The target is a PIN domain-containing protein.

Target sequence: MRLLIDTHVFIWLNETPDRIPQQTIALLSNPDNELLLSLVSVWEMQIKIQLGKLQLQNPLQDILRTQQSVNDLQILSIELSHIWALEGLPNHHRDPFDRLLIALTIATQLSIVSADSKFDRYSIEQLW

Starting minibinder: MREPSDRTARWQAERRMRLIRQRHPEQYEALKRARPERLAELAFAGVDVSRRSVEIFRELIRQ

This is the structural model for those sequences.
């Protein structure tokens, strides 16, 4: 499966993995599953780090290099079609990063790994 | 680089071991026989990963 990891799950996996259920860890460990992280999430983390709202034990760039090289993490680019998908997005989320991530998930038809209960309100496949 | 938590290191080692075993089974078998001091280089593509991740990888391939 192609699994899109939301921002919080990526942070937890690298910092506090006890917050991730064992069944979700098993999905993320399975080599048949491609792991994807959106540039939306990378941008969100970078902004929050520079504002002092997110602290990681290692520089974000180093974390990403390690995960790309060791665990085959793939960074998913943002396309104009993802941005245009925002026009039809219901107003269940206010955070612009979450909104674009959800729009991207709908446009790409990926399965998203996320604990966010509000994702039930969209036509997306959520795994947790 | 600061060390990840033990559980992050375990996830990294387990996924890496399973990727190698599935995609490169002959290389996986050779890694079982490799000297412990070579595993960081041979198994982790020369990326500077935590010592704990390498130790867990070694434990996993012996199983």
């Amino acid at each position: 499966m192609r699994l899109l990891i939301d921002t919080h799950v990526f942070i937890w996996l690298n910092e506090t993995p006890d917050r991730i259920p064992q069944q979700t860890i098993a999905l993320l460990s399975n080599p048949d599953n491609e792991l994807l992280l959106s540039l939306v999430s990378v941008w969100e983390m970078q902004i929050k780090i520079q504002l002092g709202k997110l602290q990681l034990q290692n520089p974000l760039q180093d974390i990403l290099r390690t995960q790309q090289s060791v665990n085959d993490l793939q960074i998913l680019s943002i396309e104009l079609s993802h941005i245009w998908a925002l026009e039809g997005l219901p107003n269940h989320h206010r955070d612009p990063f979450d909104r674009l991530l959800i729009a991207l998930t709908i446009a790409t038809q990926l399965s998203i790994v996320s604990a966010d209960s509000k994702f039930d309100r969209y036509s997306i496949e959520q795994l947790w | 680089m600061r060390e990840p938590s033990d559980r992050t290191a375990r996830w990294q080692a387990e996924r890496r071991m399973r990727l190698i075993r599935q995609r490169h089974p002959e290389q996986y078998e050779a890694l079982k026989r490799a000297r412990p001091e070579r595993l960081a280089e041979l198994a982790f593509a020369g990326v500077d990963v935590s010592r704990r991740s390498v130790e867990i990888f070694r434990e996993l391939i012996r199983q």

All structures and binding outcomes here come from a computer model's assessment of the interface, not from measurement.

## Mutant 1

M to L at position 1 of the binder leaves the ranking about unchanged. In the N-terminal loop, methionine rests against target N58 and D62, while leucine keeps only N58. The D62 contact appears dispensable, and the starting design remains the current lead.

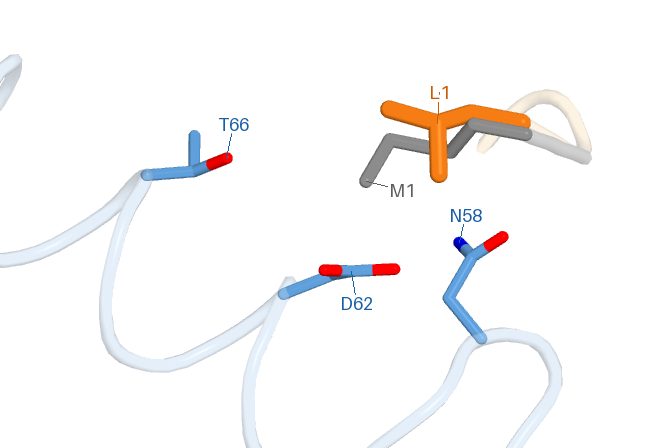
M to L at position 1, with the old side chain gray, the new one orange, and target N58, D62 and T66 blue. Dashes in these pictures mark polar contacts in a single prediction; the text goes by what most predictions agree on, which may be fewer bonds.

## Mutant 2

R to L at position 2 with T to I at position 8 ranks far worse. Binder R2 touches target Q57 and makes a backbone hydrogen bond with N58, while T8, in helix 1, bonds to the target's L13 backbone and touches N14. The mutant cannot be placed reliably. Losing the threonine hydroxyl may matter, but neither edit is isolated.

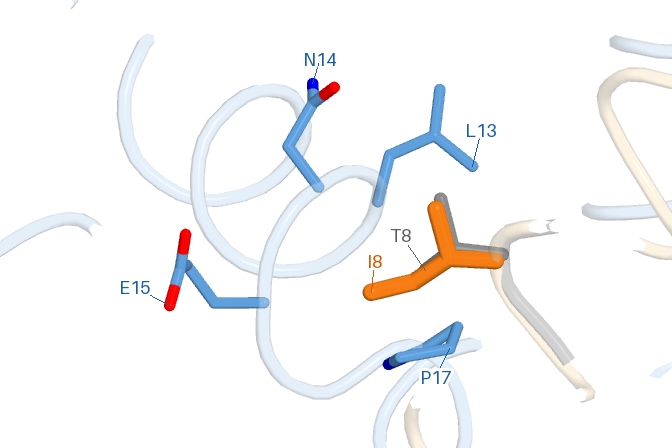
T to I at position 8, near target L13 and N14.

## Mutant 3

V to I at position 47 scores level with the current lead and is not kept. This loop valine lies against target T66 and V70. The larger isoleucine also reaches S69, to no evident benefit.

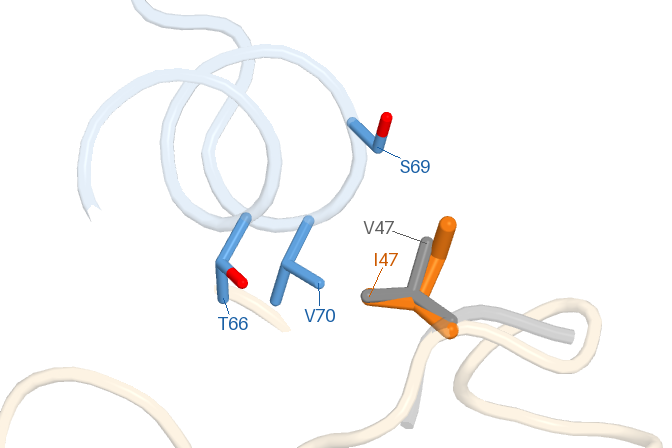
V to I at position 47, beside target T66, S69 and V70.

## Mutant 4

T to H at position 8 and L to H at position 19 give a far poorer predicted binder, with no dependable docked structure. Histidine may be too bulky where T8 meets the target's L13 backbone, or too polar to replace L19 against target P31 and N71.

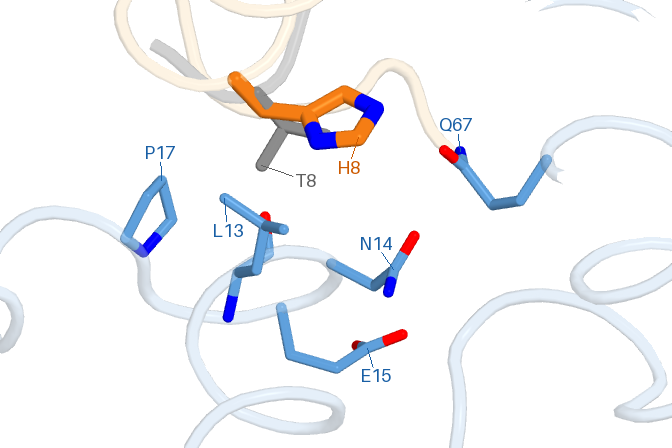
T to H at position 8, with target L13, N14 and Q67.

## Mutant 5

With R to M at position 15, the modelled interaction gets far weaker. Binder R15 hydrogen-bonds to the backbones of target L28, N30, N33 and N71, and lies against S29 and L35. Methionine's side chain cannot donate these bonds, which probably explains why no convincing complex emerges.

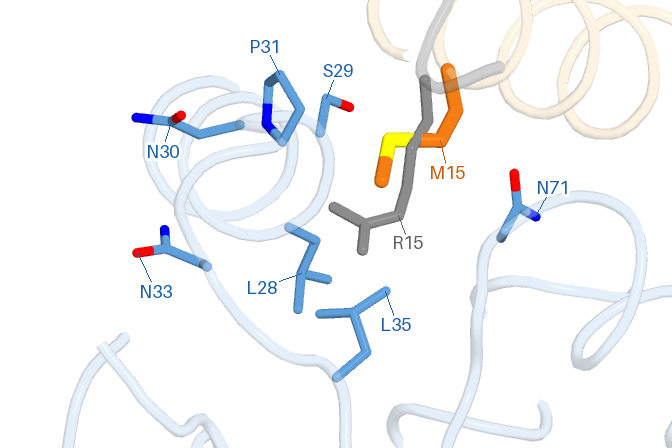
R to M at position 15, among target L28, N30, N33 and N71.

## Mutant 6

R to H at position 16 ranks better and becomes the current lead. Both residues touch target V70 and bond to its backbone, so the local contacts do not explain the gain. Elsewhere, binder W11 reaches target L35, and binder Q12 and D48 gain backbone hydrogen bonds with target N71 and T66, respectively, while R2 leaves target Q57. The shorter side chain may let the binder settle differently.

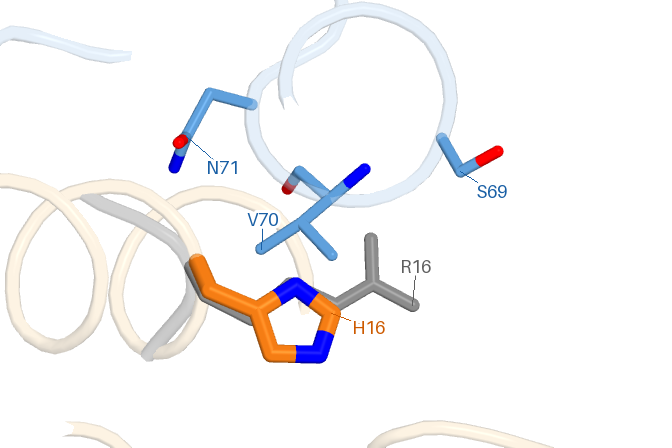
R to H at position 16, beside target S69, V70 and N71.

## Mutant 7

L to A at position 19 plus F to S at position 44 scores far below the current lead, and its placement is uncertain. L19 covers target P31 and N71, and F44, in helix 3, meets target V70. Shrinking both plausibly removes too much nonpolar surface.

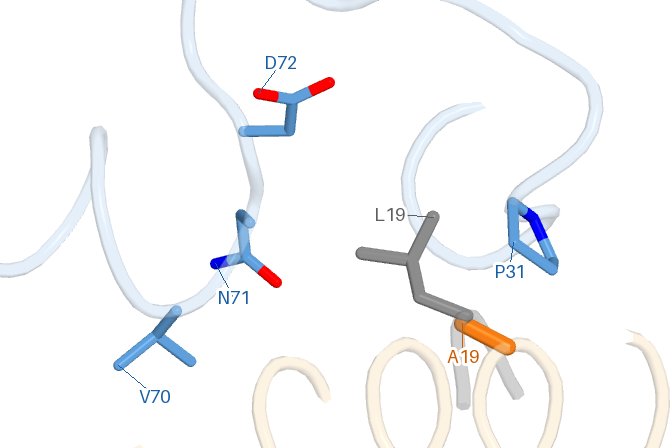
L to A at position 19, near target P31 and N71.

## Mutant 8

R to F at position 2 with W to M at position 11 is far inferior by the score. In helix 1, W11 spans target L13, L28, S29, L35, Q67 and N71 and bonds to the L28 backbone. The mutant has no trustworthy binding geometry. Flexible methionine may replace a flat ring poorly, though the position 2 edit could contribute.

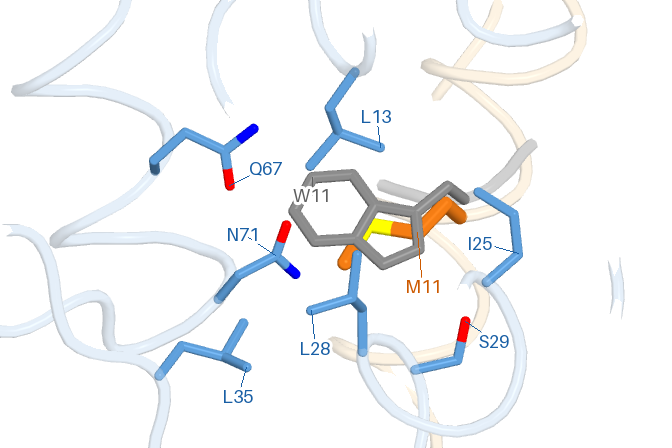
W to M at position 11, facing target L13, L28 and S29.

## Mutant 9

After M to Q at position 1 and Q to Y at position 12, the modelled interaction gets weaker. Position 1 still touches target N58. Tyrosine keeps the backbone bond with target N71, adds a hydrogen bond to N14, and presses against T66, Q67 and N71. These added contacts leave the decline unexplained.

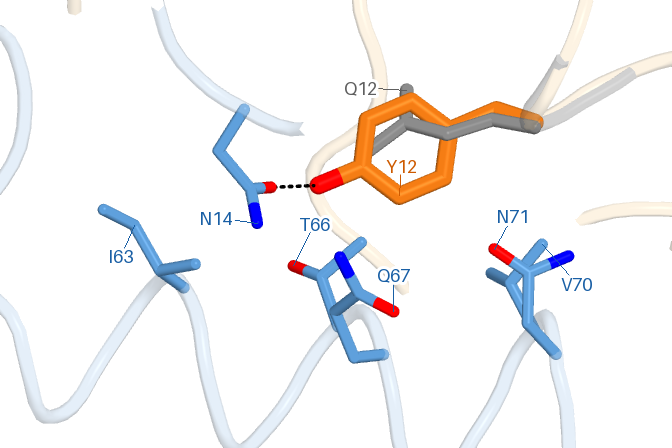
Q to Y at position 12, with target N14, T66, Q67 and N71.

## Mutant 10

R to E at position 15 ranks far worse, and the binder finds no reliable seat. A carboxylate would likely repel the target backbone carbonyls that accept arginine's hydrogen bonds. Like methionine, it offers them no donor.

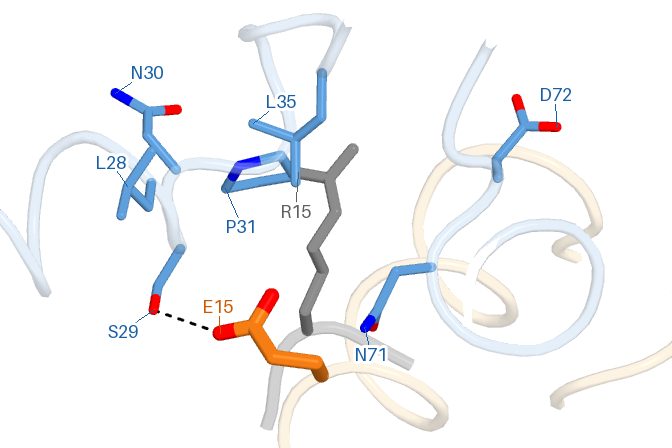
R to E at position 15, among target L28, N30 and N71.

## Mutant 11

P to E at position 4 and L to M at position 19 make a far poorer predicted binder, with uncertain docking. P4 only grazes target Q57 but may stiffen its own loop, and methionine may fit target P31 and N71 less well than leucine. The two effects cannot be separated.

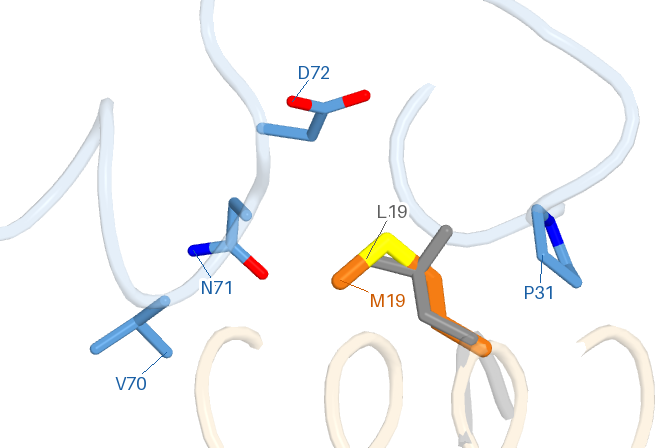
L to M at position 19, near target P31 and N71.

## Mutant 12

R to K at position 15 with D to S at position 48 scores far below the current lead. Lysine keeps the bonds to the target's L28 and N71 backbones but loses N30, N33 and L35. S48 loses the backbone bond with target T66. Binder W11 also gives up its L28 bond and L35 contact, and V47 leaves target V70. Positive charge alone seems unable to reproduce arginine's network, though the serine may share the blame.

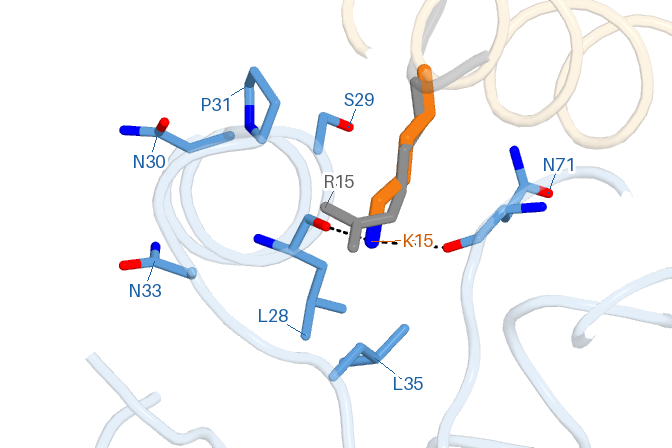
R to K at position 15, among target L28, N30, N33 and N71.

## Mutant 13

Q to I at position 12 makes the modelled interaction far weaker, leaving no credible complex. Q12 meets target N71 through a backbone hydrogen bond, so the contacts say little about why. Isoleucine branches close to the main chain and may crowd this approach.

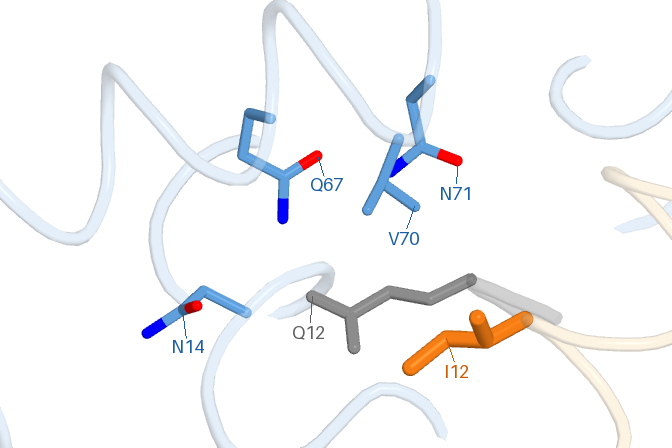
Q to I at position 12, near target N14, Q67 and N71.

## Mutant 14

R to S at position 18 ranks about the same and is not carried forward. Serine touches target P31 just as arginine does, suggesting that neither length nor charge is needed here.

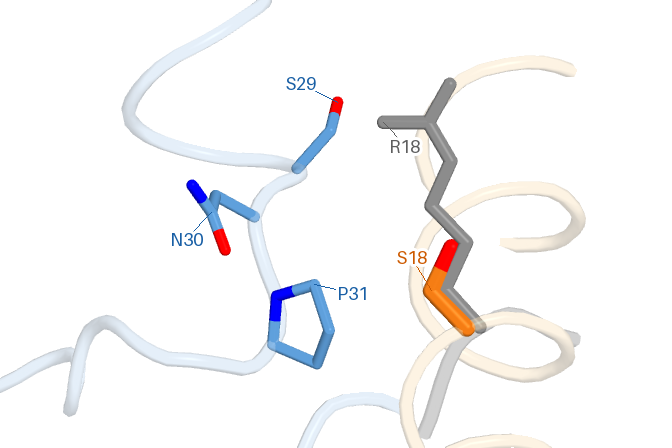
R to S at position 18, beside target P31.

## Mutant 15

R to K at position 15 with L to A at position 19 is far inferior by the score and cannot be docked with confidence. Lysine lacks arginine's broad array of donors for the target backbone, and alanine offers less surface to target P31 and N71. Either loss could be responsible.

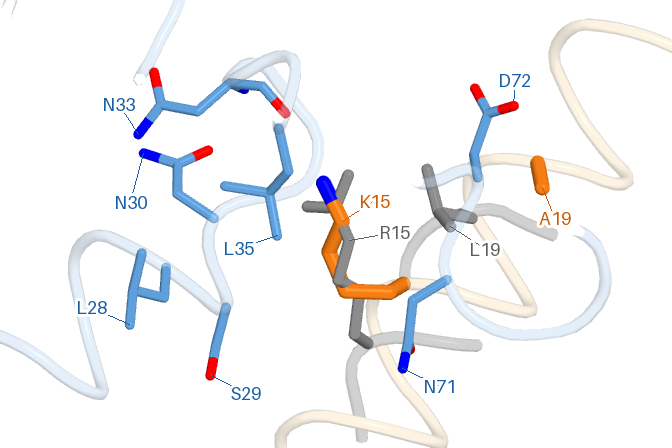
R to K at position 15 and L to A at position 19, with target L28, N30, N33 and N71.

## Mutant 16

W to F at position 11 and R to A at position 18 give a better predicted binder, and both enter the current lead. Phenylalanine stays against target L13, L28 and S29 but drops L35, Q67, N71 and the L28 hydrogen bond. A18 still touches target P31, and binder R2 regains target Q57. The indole's hydrogen bond appears unnecessary, although the contacts do not show which edit brings the gain.

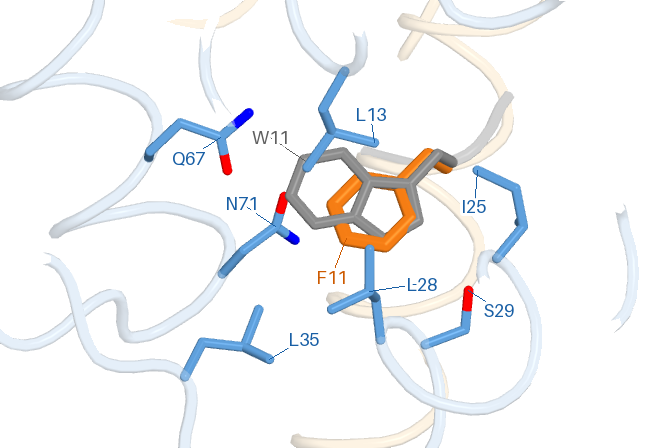
W to F at position 11, facing target L13, L28 and S29.

## Mutant 17

Q to K at position 12 scores level with the current lead, so glutamine stays. Lysine preserves the backbone bond with target N71 and touches T66. Binder M1 gains target T66 and P4 gains target E15 and Q57, while R2 loses Q57. This tolerance fits the idea that isoleucine's early branching is the problem at position 12.

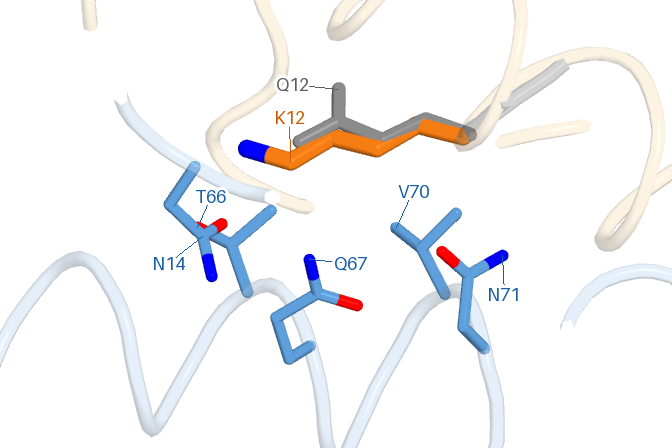
Q to K at position 12, near target T66 and N71.

## Mutant 18

With S to P at position 5 and Q to R at position 22, the modelled interaction gets stronger, and both edits are kept. Loop residue S5 only brushes target P17, whereas proline sits against E15 and P17. Arginine keeps the contact with target P31 and turns a hydrogen bond with D32 into a salt bridge. Better loop packing, charge pairing or both may account for the gain.

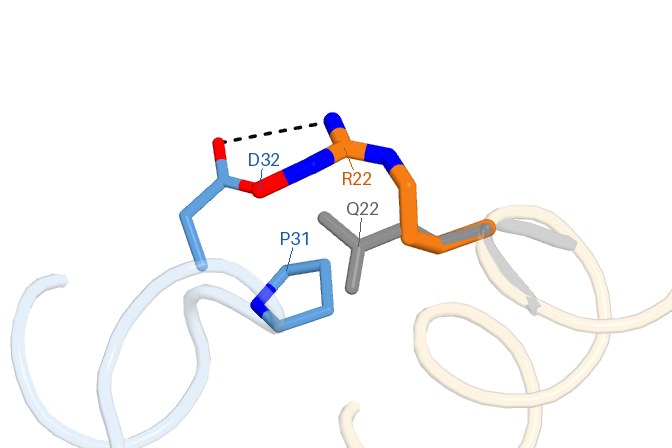
Q to R at position 22, beside target P31 and D32.

## The final design

Mutant 18 is the overall best and ranks far better than the start. It carries P5, F11, H16, A18 and R22.

Final sequence: MREPPDRTARFQAERHMALIRRRHPEQYEALKRARPERLAELAFAGVDVSRRSVEIFRELIRQ

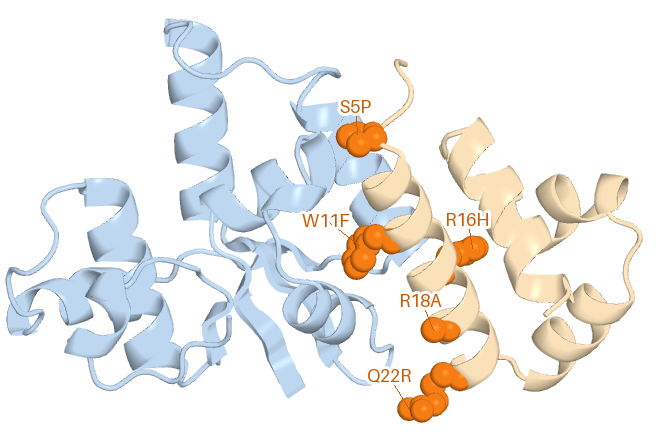
The final complex, with the target pale blue, the binder pale orange, and side chains that differ from the start as orange spheres.

## What the predictions favor

Binder helix 1 carries most of the interface. The clearest preference is for arginine at position 15, donating hydrogen bonds to the target backbone at L28, N30, N33 and N71. The predictions also favor histidine at 16 against target V70 and, on evidence from paired edits, an aromatic ring at 11 against target L13, L28 and S29, proline at 5 and arginine at 22.

Around this core, the best design pairs binder R7, R22 and R23 with target D18, D32 and D72, and binder D48 with target R65. Binder T8 and L19 are worth keeping, since every mutant altering them ranks far worse, though always alongside another edit. Position 18 accepts small residues, and positions 1 and 47 tolerate conservative edits.

The predictions argue against isoleucine at 12, where glutamine or lysine fits, against assuming that extra contacts help, and above all against replacing binder R15.